Nanobody design against a helical face of a PIN family toxin

The site posed a problem of mixed chemistry: aliphatic and aromatic side chains, mostly on helices, lay among charged groups of both signs. A binder had to cover the nonpolar surface while leaving those charges either paired or in water. The target was a putative PIN family toxin component of a toxin-antitoxin system from Candidatus Roizmanbacteria, and the binder was a nanobody of 116 residues. All structures and binding outcomes came from computed predictions of the interface, not from measurement.

Target sequence: MIKVVLDTNIIVSAIVFGGKPRDIIYLIQEGKVQAFVSSFILYELKEVLTKKFNFNDEKLSEVEDLINKNFVSVSPKDSLKMIKSYPIDNKILEVAVESKADYLITGDKKHILPLKKIRKTKIVLAEEFLLTIKKGRSL

Starting nanobody: EVQLVESGGGQVETGGSLRLSCQASGSAFSRMDLAWFRQRPGKEREFVATITGLLSIITYGSSVKGRFTISRDNAKSTVYLQMNSLKPEDTAVYYCYATVRGKPSWGQGTQVTVSS

Co-folded model of the target and the binder:
Amino acid sequence: MIKVVLDTNIIVSAIVFGGKPRDIIYLIQEGKVQAFVSSFILYELKEVLTKKFNFNDEKLSEVEDLINKNFVSVSPKDSLKMIKSYPIDNKILEVAVESKADYLITGDKKHILPLKKIRKTKIVLAEEFLLTIKKGRSL
Amino acid sequence: EVQLVESGGGQVETGGSLRLSCQASGSAFSRMDLAWFRQRPGKEREFVATITGLLSIITYGSSVKGRFTISRDNAKSTVYLQMNSLKPEDTAVYYCYATVRGKPSWGQGTQVTVSS
């Protein structure tokens, strides 16, 4: 089964806007893709939804239920310092390394996407990931 | 293929209320992003309201916010538009709209007429 990590903004996009990020969430719910998360990603997700999109406690609880039911939680043991200009982005990379993910899905063209890869994890856009799955060559 | 059937249109006086329904055929209703659009006489089709499939996130057009309420009932495969405090400018054909995986479907529309 393909193992993935979604950065926080991909999850926000799936919930709030839809599009290709939403299609990835549906693949996860169908059990076709195994997704991993950390408490840091969940915390950051809830912060963004509260502060930028005014989610109340009831809607945040629904988000947490969605994540808990469909994502595998990991607690990374190793700190990474791959991104010095924005150290918080290393928290996403730590999840990818700990989970031994095949893909890290991100829209961060400044800090994360330019790395192209961390260990065995390929770093891709949501569209690139979906094209790979549609063609059946990613596995 | 998704088919959408609107109902609940009709005539109502200014200040009145109507409830529109749209029943969807096909599977995966709970994943559909659902919307209402309207086309007023001589105007382009305009956005009214949407409710997403994932977590039911709702957005309204500015002209209807506070007066209209969109909701969905996944068990009945139905999306609703409760229209309160109706004005003559709300007179339009109201269209149900659904998308799943970027594939849109439109209903045939239902007429709403608000008289002075």

Residues are numbered sequentially along each chain, without an antibody numbering scheme. Each variant was made from the working design, the best one up to that point, and compared with it.

1. The first variant combined T52->S + L54->Y + L55->Y in the binder's CDR2. T52 had only grazed target R22, while L54 had rested against target I15, R22, I25 and L66. L55 had packed against target I15, E62 and V63 and made a backbone hydrogen bond with K59. The variant scored far below the starting design, which was kept. No reliable pose emerged. Two bulky, hydroxyl-bearing rings may have been too much for the space the leucines occupied, but the three substitutions could not be judged separately.

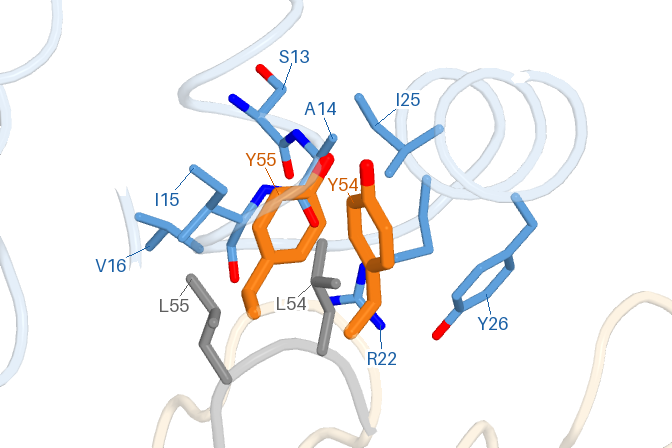
Binder L54->Y + L55->Y are laid onto the earlier design's pose near target I15, R22 and I25, with old side chains gray, new ones orange and target residues blue. The close-ups each come from a single predicted structure, whose polar contacts are dashed; only those that persist from model to model count as bonds in the text.

2. T52->V + L55->F replaced the threonine beside target R22 and the leucine lying against target I15, E62 and V63. This pair was predicted to bind much more weakly and was set aside. The complex could not be modelled with confidence, so there were no contacts to explain why two nonpolar replacements fared badly in this sequence.

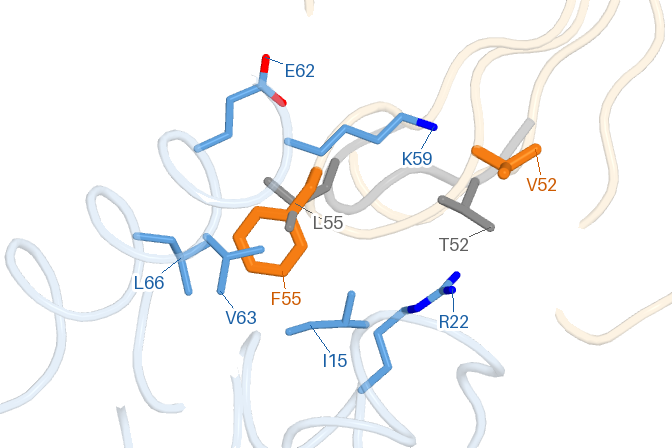
Binder L55->F + T52->V are shown with target I15, R22, E62, V63 and L66.

3. M32->L + G53->A + I57->Y spanned CDR1 and CDR2. M32 had made no consistent target contact, G53 had brushed target R22 and Y26, and I57 had leaned on target F55 and K59. The variant ranked better and became the working design. Y57 now lay against target V16, F53 and F55, while L32 and A53 engaged the target as little as their predecessors. Binder L55 also reached target L66, although binder R31 lost its backbone hydrogen bond with target Y26 and its packing against E30, keeping the salt bridge. A tyrosine ring joining two phenylalanines was the likeliest source of the gain, but the other substitutions could have helped shape the loops.

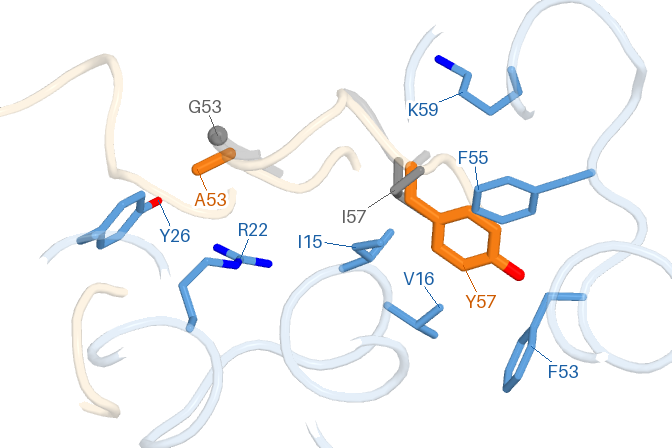
Binder I57->Y + G53->A appear with target V16, R22, Y26, F53 and F55.

4. Next came R31->Y + A53->L + L55->V. R31 had lain against target Y26 and paired with E30, A53 had sat at the edge of target R22 and Y26, and L55 had covered target I15, E62, V63 and L66. The combination was predicted to impair binding severely and was dropped. With no dependable pose, several causes remained plausible: tyrosine could not keep the salt bridge, leucine might have crowded position 53, and the shorter valine might have left a gap at 55.

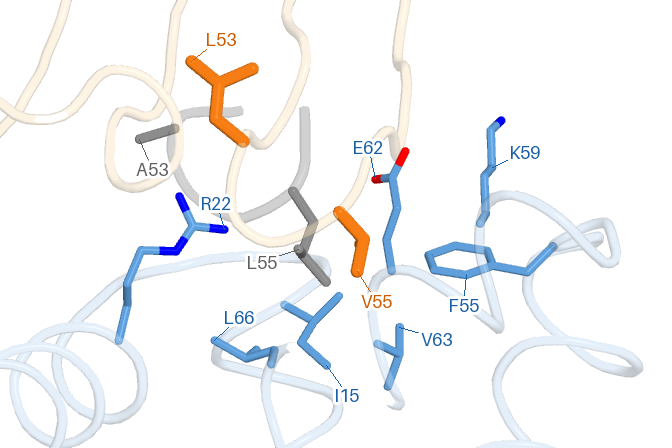
Binder L55->V + A53->L are drawn among target I15, R22, E62, V63 and L66.

5. D33->H + L55->P changed the aspartate that formed a salt bridge with target R22, along with the leucine that packed around target I15 and V63 and shared a backbone hydrogen bond with K59. The result ranked far worse, leaving the working design unchanged. Its placement on the target was uncertain. Histidine lacks the negative charge that complements arginine, and proline restricts the backbone and removes its amide hydrogen, so either could have been responsible.

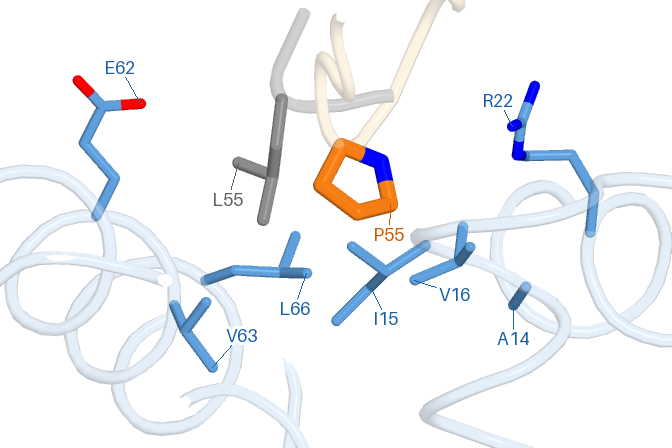
Binder L55->P is laid onto the earlier design's pose beside target I15, E62, V63 and L66.

6. In R31->K + L54->Y + S56->T, the outgoing arginine had contacted target Y26 and E30, the leucine had nestled among target A14, I15, R22, I25 and L66, and the serine had just reached target K59. This variant scored well below the working design and was discarded. It gave no trustworthy complex. Both variants carrying Y54 had now fallen sharply, which suggested a space better sized for leucine, though tyrosine was never tested there alone.

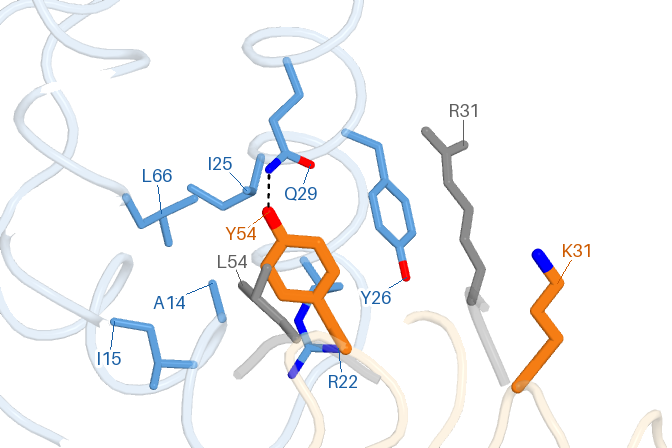
Binder L54->Y + R31->K are shown near target A14, I15, R22, I25 and Y26.

7. L55->M + Y57->T + R101->K altered three contacts. L55 had occupied the patch around target I15 and V63, Y57 had met target V16, F53 and F55, and R101 in CDR3, paired with target E30 at the start, had by now formed a salt bridge with D23. Much weaker binding was predicted, and none of the substitutions was kept. The modelling did not settle on a pose. Since methionine stayed nonpolar and lysine stayed positive, loss of the ring at 57 was the leading suspect.

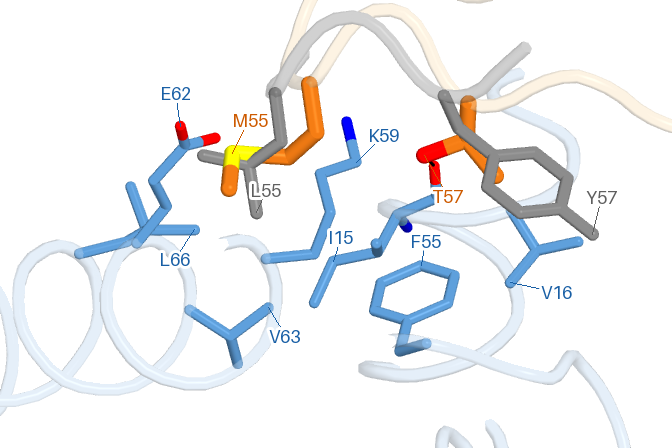
Binder L55->M + Y57->T appear alongside target I15, V16, F55, K59 and V63.

8. A53->V was a single substitution at a residue in only slight contact with target R22 and Y26. It ranked far worse, and alanine stayed. Two extra methyl groups were enough to leave the model without a convincing pose. The position probably had little room, or needed a backbone shape that a beta-branched residue disfavors. Slight contact with the target had not meant freedom to vary.

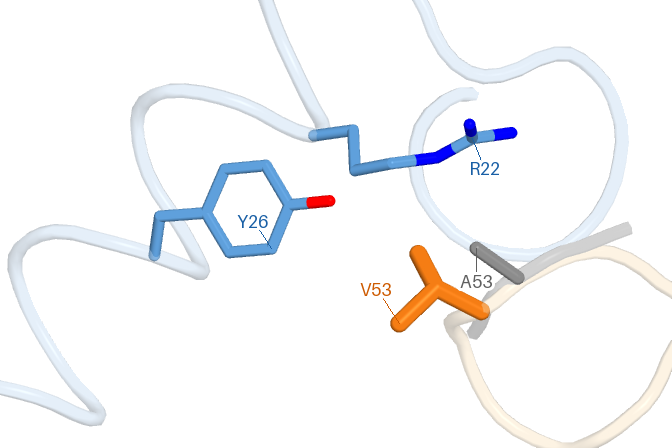
Binder A53->V is shown next to target R22 and Y26.

9. R31->M + T52->F + Y57->F exchanged the arginine at target Y26 and E30, the threonine that skimmed target I15, V16 and R22, and the tyrosine against target V16, F53 and F55. Together they were predicted to impair binding greatly and were not carried forward. No new contacts could be assigned. The lost charge at 31, the added bulk at 52 and the missing hydroxyl at 57 were all possible causes.

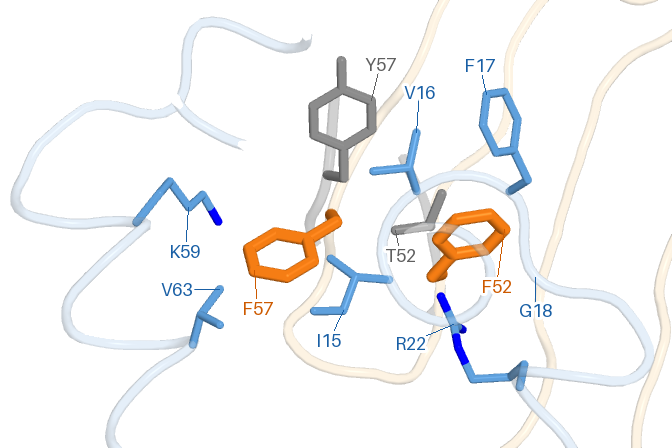
Binder Y57->F + T52->F are drawn with target I15, V16, F17 and R22.

10. T52->V + L55->F + R101->M joined an earlier pair to a CDR3 substitution. T52 had been at the fringe of target I15, V16 and R22, L55 had packed against target I15, E62, V63 and L66, and R101 had paired with target D23. The variant was predicted to bind more tightly and became the working design. V52 packed against target V16 and F17, and binder F55 kept the leucine's contacts. M101 lay along target D23, Y26 and L27, with a backbone hydrogen bond to D23. Binder R31 gained backbone hydrogen bonds with target R22 and Y26, and binder D33 bonded to the backbone of target G19, while binder L54 lost contact with target L66. Broader nonpolar packing and the new hydrogen bonds probably outweighed the lost salt bridge. Because the same CDR2 pair had fared badly in variant 2, its effect evidently depended on the substitutions from variant 3, the change at 101, or both.

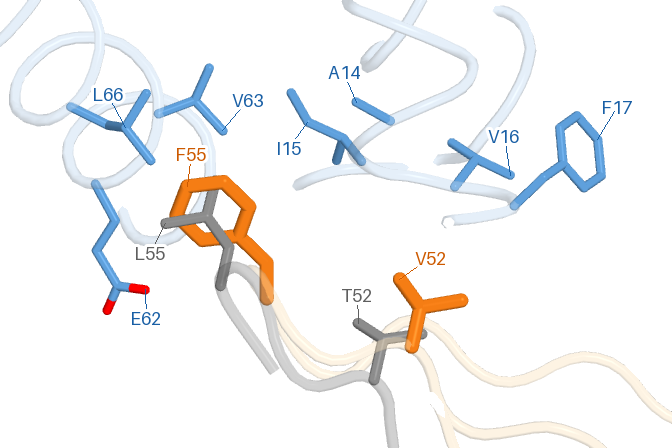
Binder L55->F + T52->V are shown among target I15, V16, F17, V63 and L66.

11. V52->R + Y57->E + V100->A replaced a valine against target V16 and F17, the tyrosine against target V16, F53 and F55, and a CDR3 valine against target Y26. This set scored far below the working design and was rejected. No credible pose was found. Charged groups facing nonpolar surface would probably have given up water without finding partners, and alanine would have covered less of the target's Y26 ring.

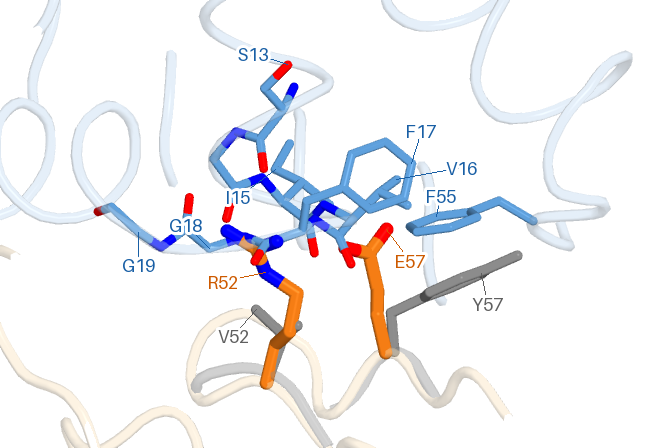
Binder V52->R + Y57->E are laid onto the earlier design's pose near target V16, F17 and F55.

12. M101->G removed the side chain that had stretched across target D23, Y26 and L27. The variant ranked worse, so methionine was retained. The complex still had a defined pose, but G101 scarcely reached target D23, and the hydrogen bonds that binder R31 and D33 had gained in variant 10 disappeared. The methionine therefore seemed both to supply its own packing and to help seat CDR1.

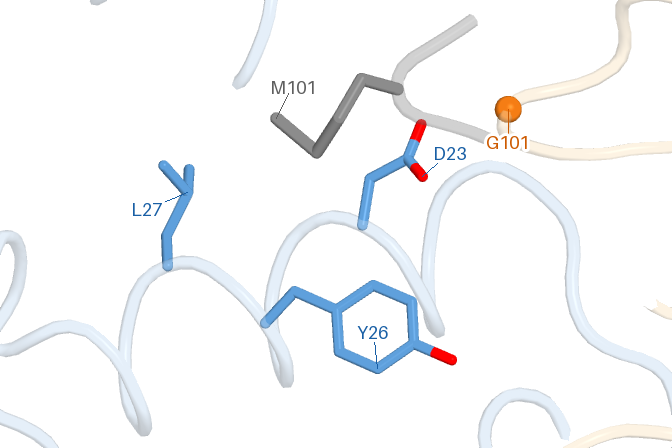
Binder M101->G appears with target D23, Y26 and L27.

13. V100->L lengthened the CDR3 side chain resting on target Y26. This substitution was predicted to improve binding and was carried forward. L100 still packed against target Y26, and binder L54 now touched that ring too. The longer, more flexible leucine probably let CDR2 and CDR3 close more snugly around the tyrosine.

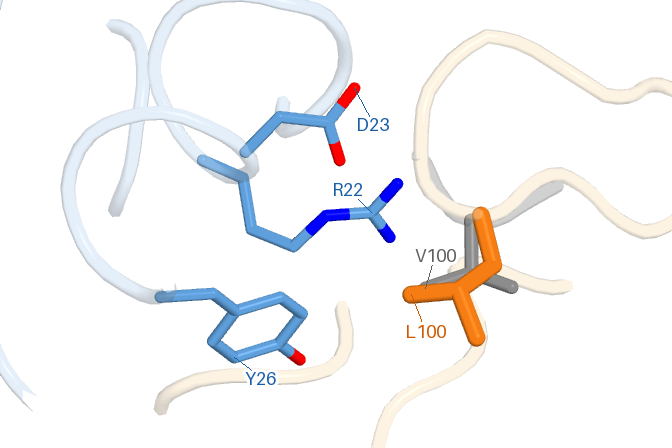
Binder V100->L is drawn beside target R22, D23 and Y26.

14. Y57->L put an aliphatic side chain in place of the ring that contacted target V16, F53 and F55. The variant was predicted to bind far more weakly, and tyrosine remained. The binder could no longer be placed reliably. This single change indicated that nonpolar character alone was insufficient at 57, in keeping with the gain when isoleucine was replaced in variant 3. Tyrosine's reach and flat face probably mattered, and its hydroxyl may have too, since the variant containing phenylalanine there had also fallen.

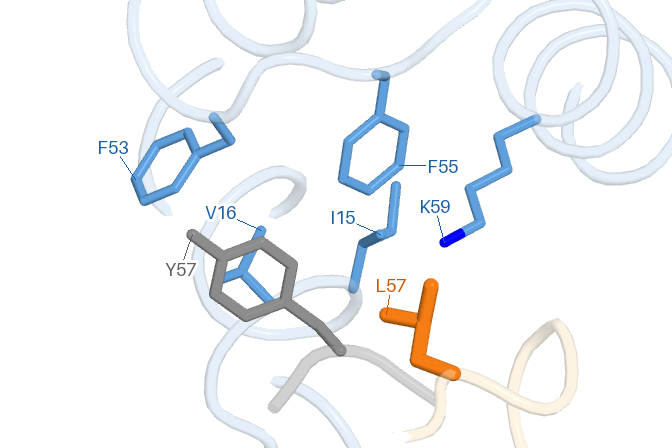
Binder Y57->L is shown with target V16, F53 and F55.

15. S56->G + P104->S changed a CDR2 residue and a CDR3 residue, neither of which had a persistent target contact in the working design. The variant scored above that design and replaced it. Neither new residue made steady contact, so the contacts did not explain the gain. Greater backbone freedom in either loop was one possibility.

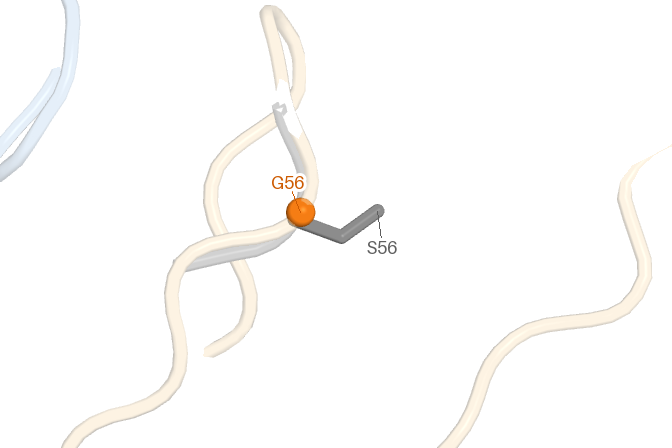
Binder S56->G is shown with no target residue close enough to be drawn.

Variant 15 was the best design overall and ranked far better than the start, with a confidently predicted interface. It carried M32->L + T52->V + G53->A + L55->F + S56->G + I57->Y + V100->L + R101->M + P104->S.

Final nanobody: EVQLVESGGGQVETGGSLRLSCQASGSAFSRLDLAWFRQRPGKEREFVATIVALFGYITYGSSVKGRFTISRDNAKSTVYLQMNSLKPEDTAVYYCYATLMGKSSWGQGTQVTVSS

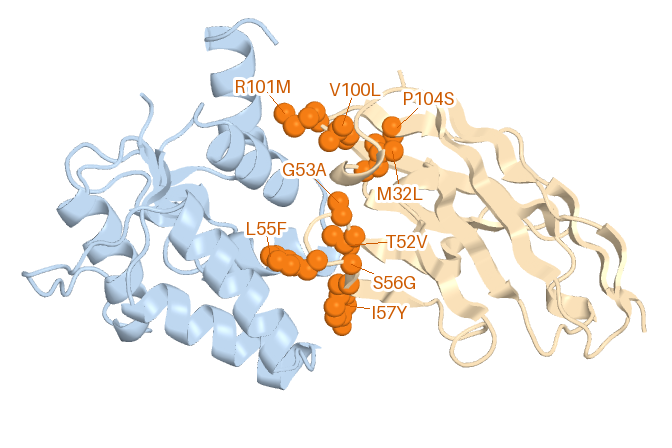
The whole final complex is shown with the target pale blue, the binder pale orange and the side chains that differ from the start as orange spheres.

The predictions favored a closely fitted nonpolar core built from CDR2. Binder L54 sat among target A14, I15, R22, I25 and Y26, binder F55 covered target I15, E62, V63 and L66, and binder V52 met target F17. The clearest preference was for tyrosine at binder position 57, against target V16, F53 and F55. In CDR3, longer nonpolar side chains were favored, with leucine at 100 on target Y26 and methionine at 101 across target D23, Y26 and L27. Around this core, binder R31 and D33 paired with target E30 and R22, respectively, and binder T99, M101 and G102 added backbone hydrogen bonds with target R22 or D23. The two salt bridges were never tested in isolation, but every variant that altered R31 or D33 ranked far worse.

The predictions argued against valine or leucine in place of the small residue at binder position 53, against replacing Y57, and against stripping the side chain from 101. On the weaker evidence of combined substitutions, they also disfavored tyrosine at 54, proline or valine at 55, and charges at 52 and 57. The preference for V52 with binder F55 depended on the surrounding sequence, so a substitution rejected in one background could merit another test once the loops around it have changed.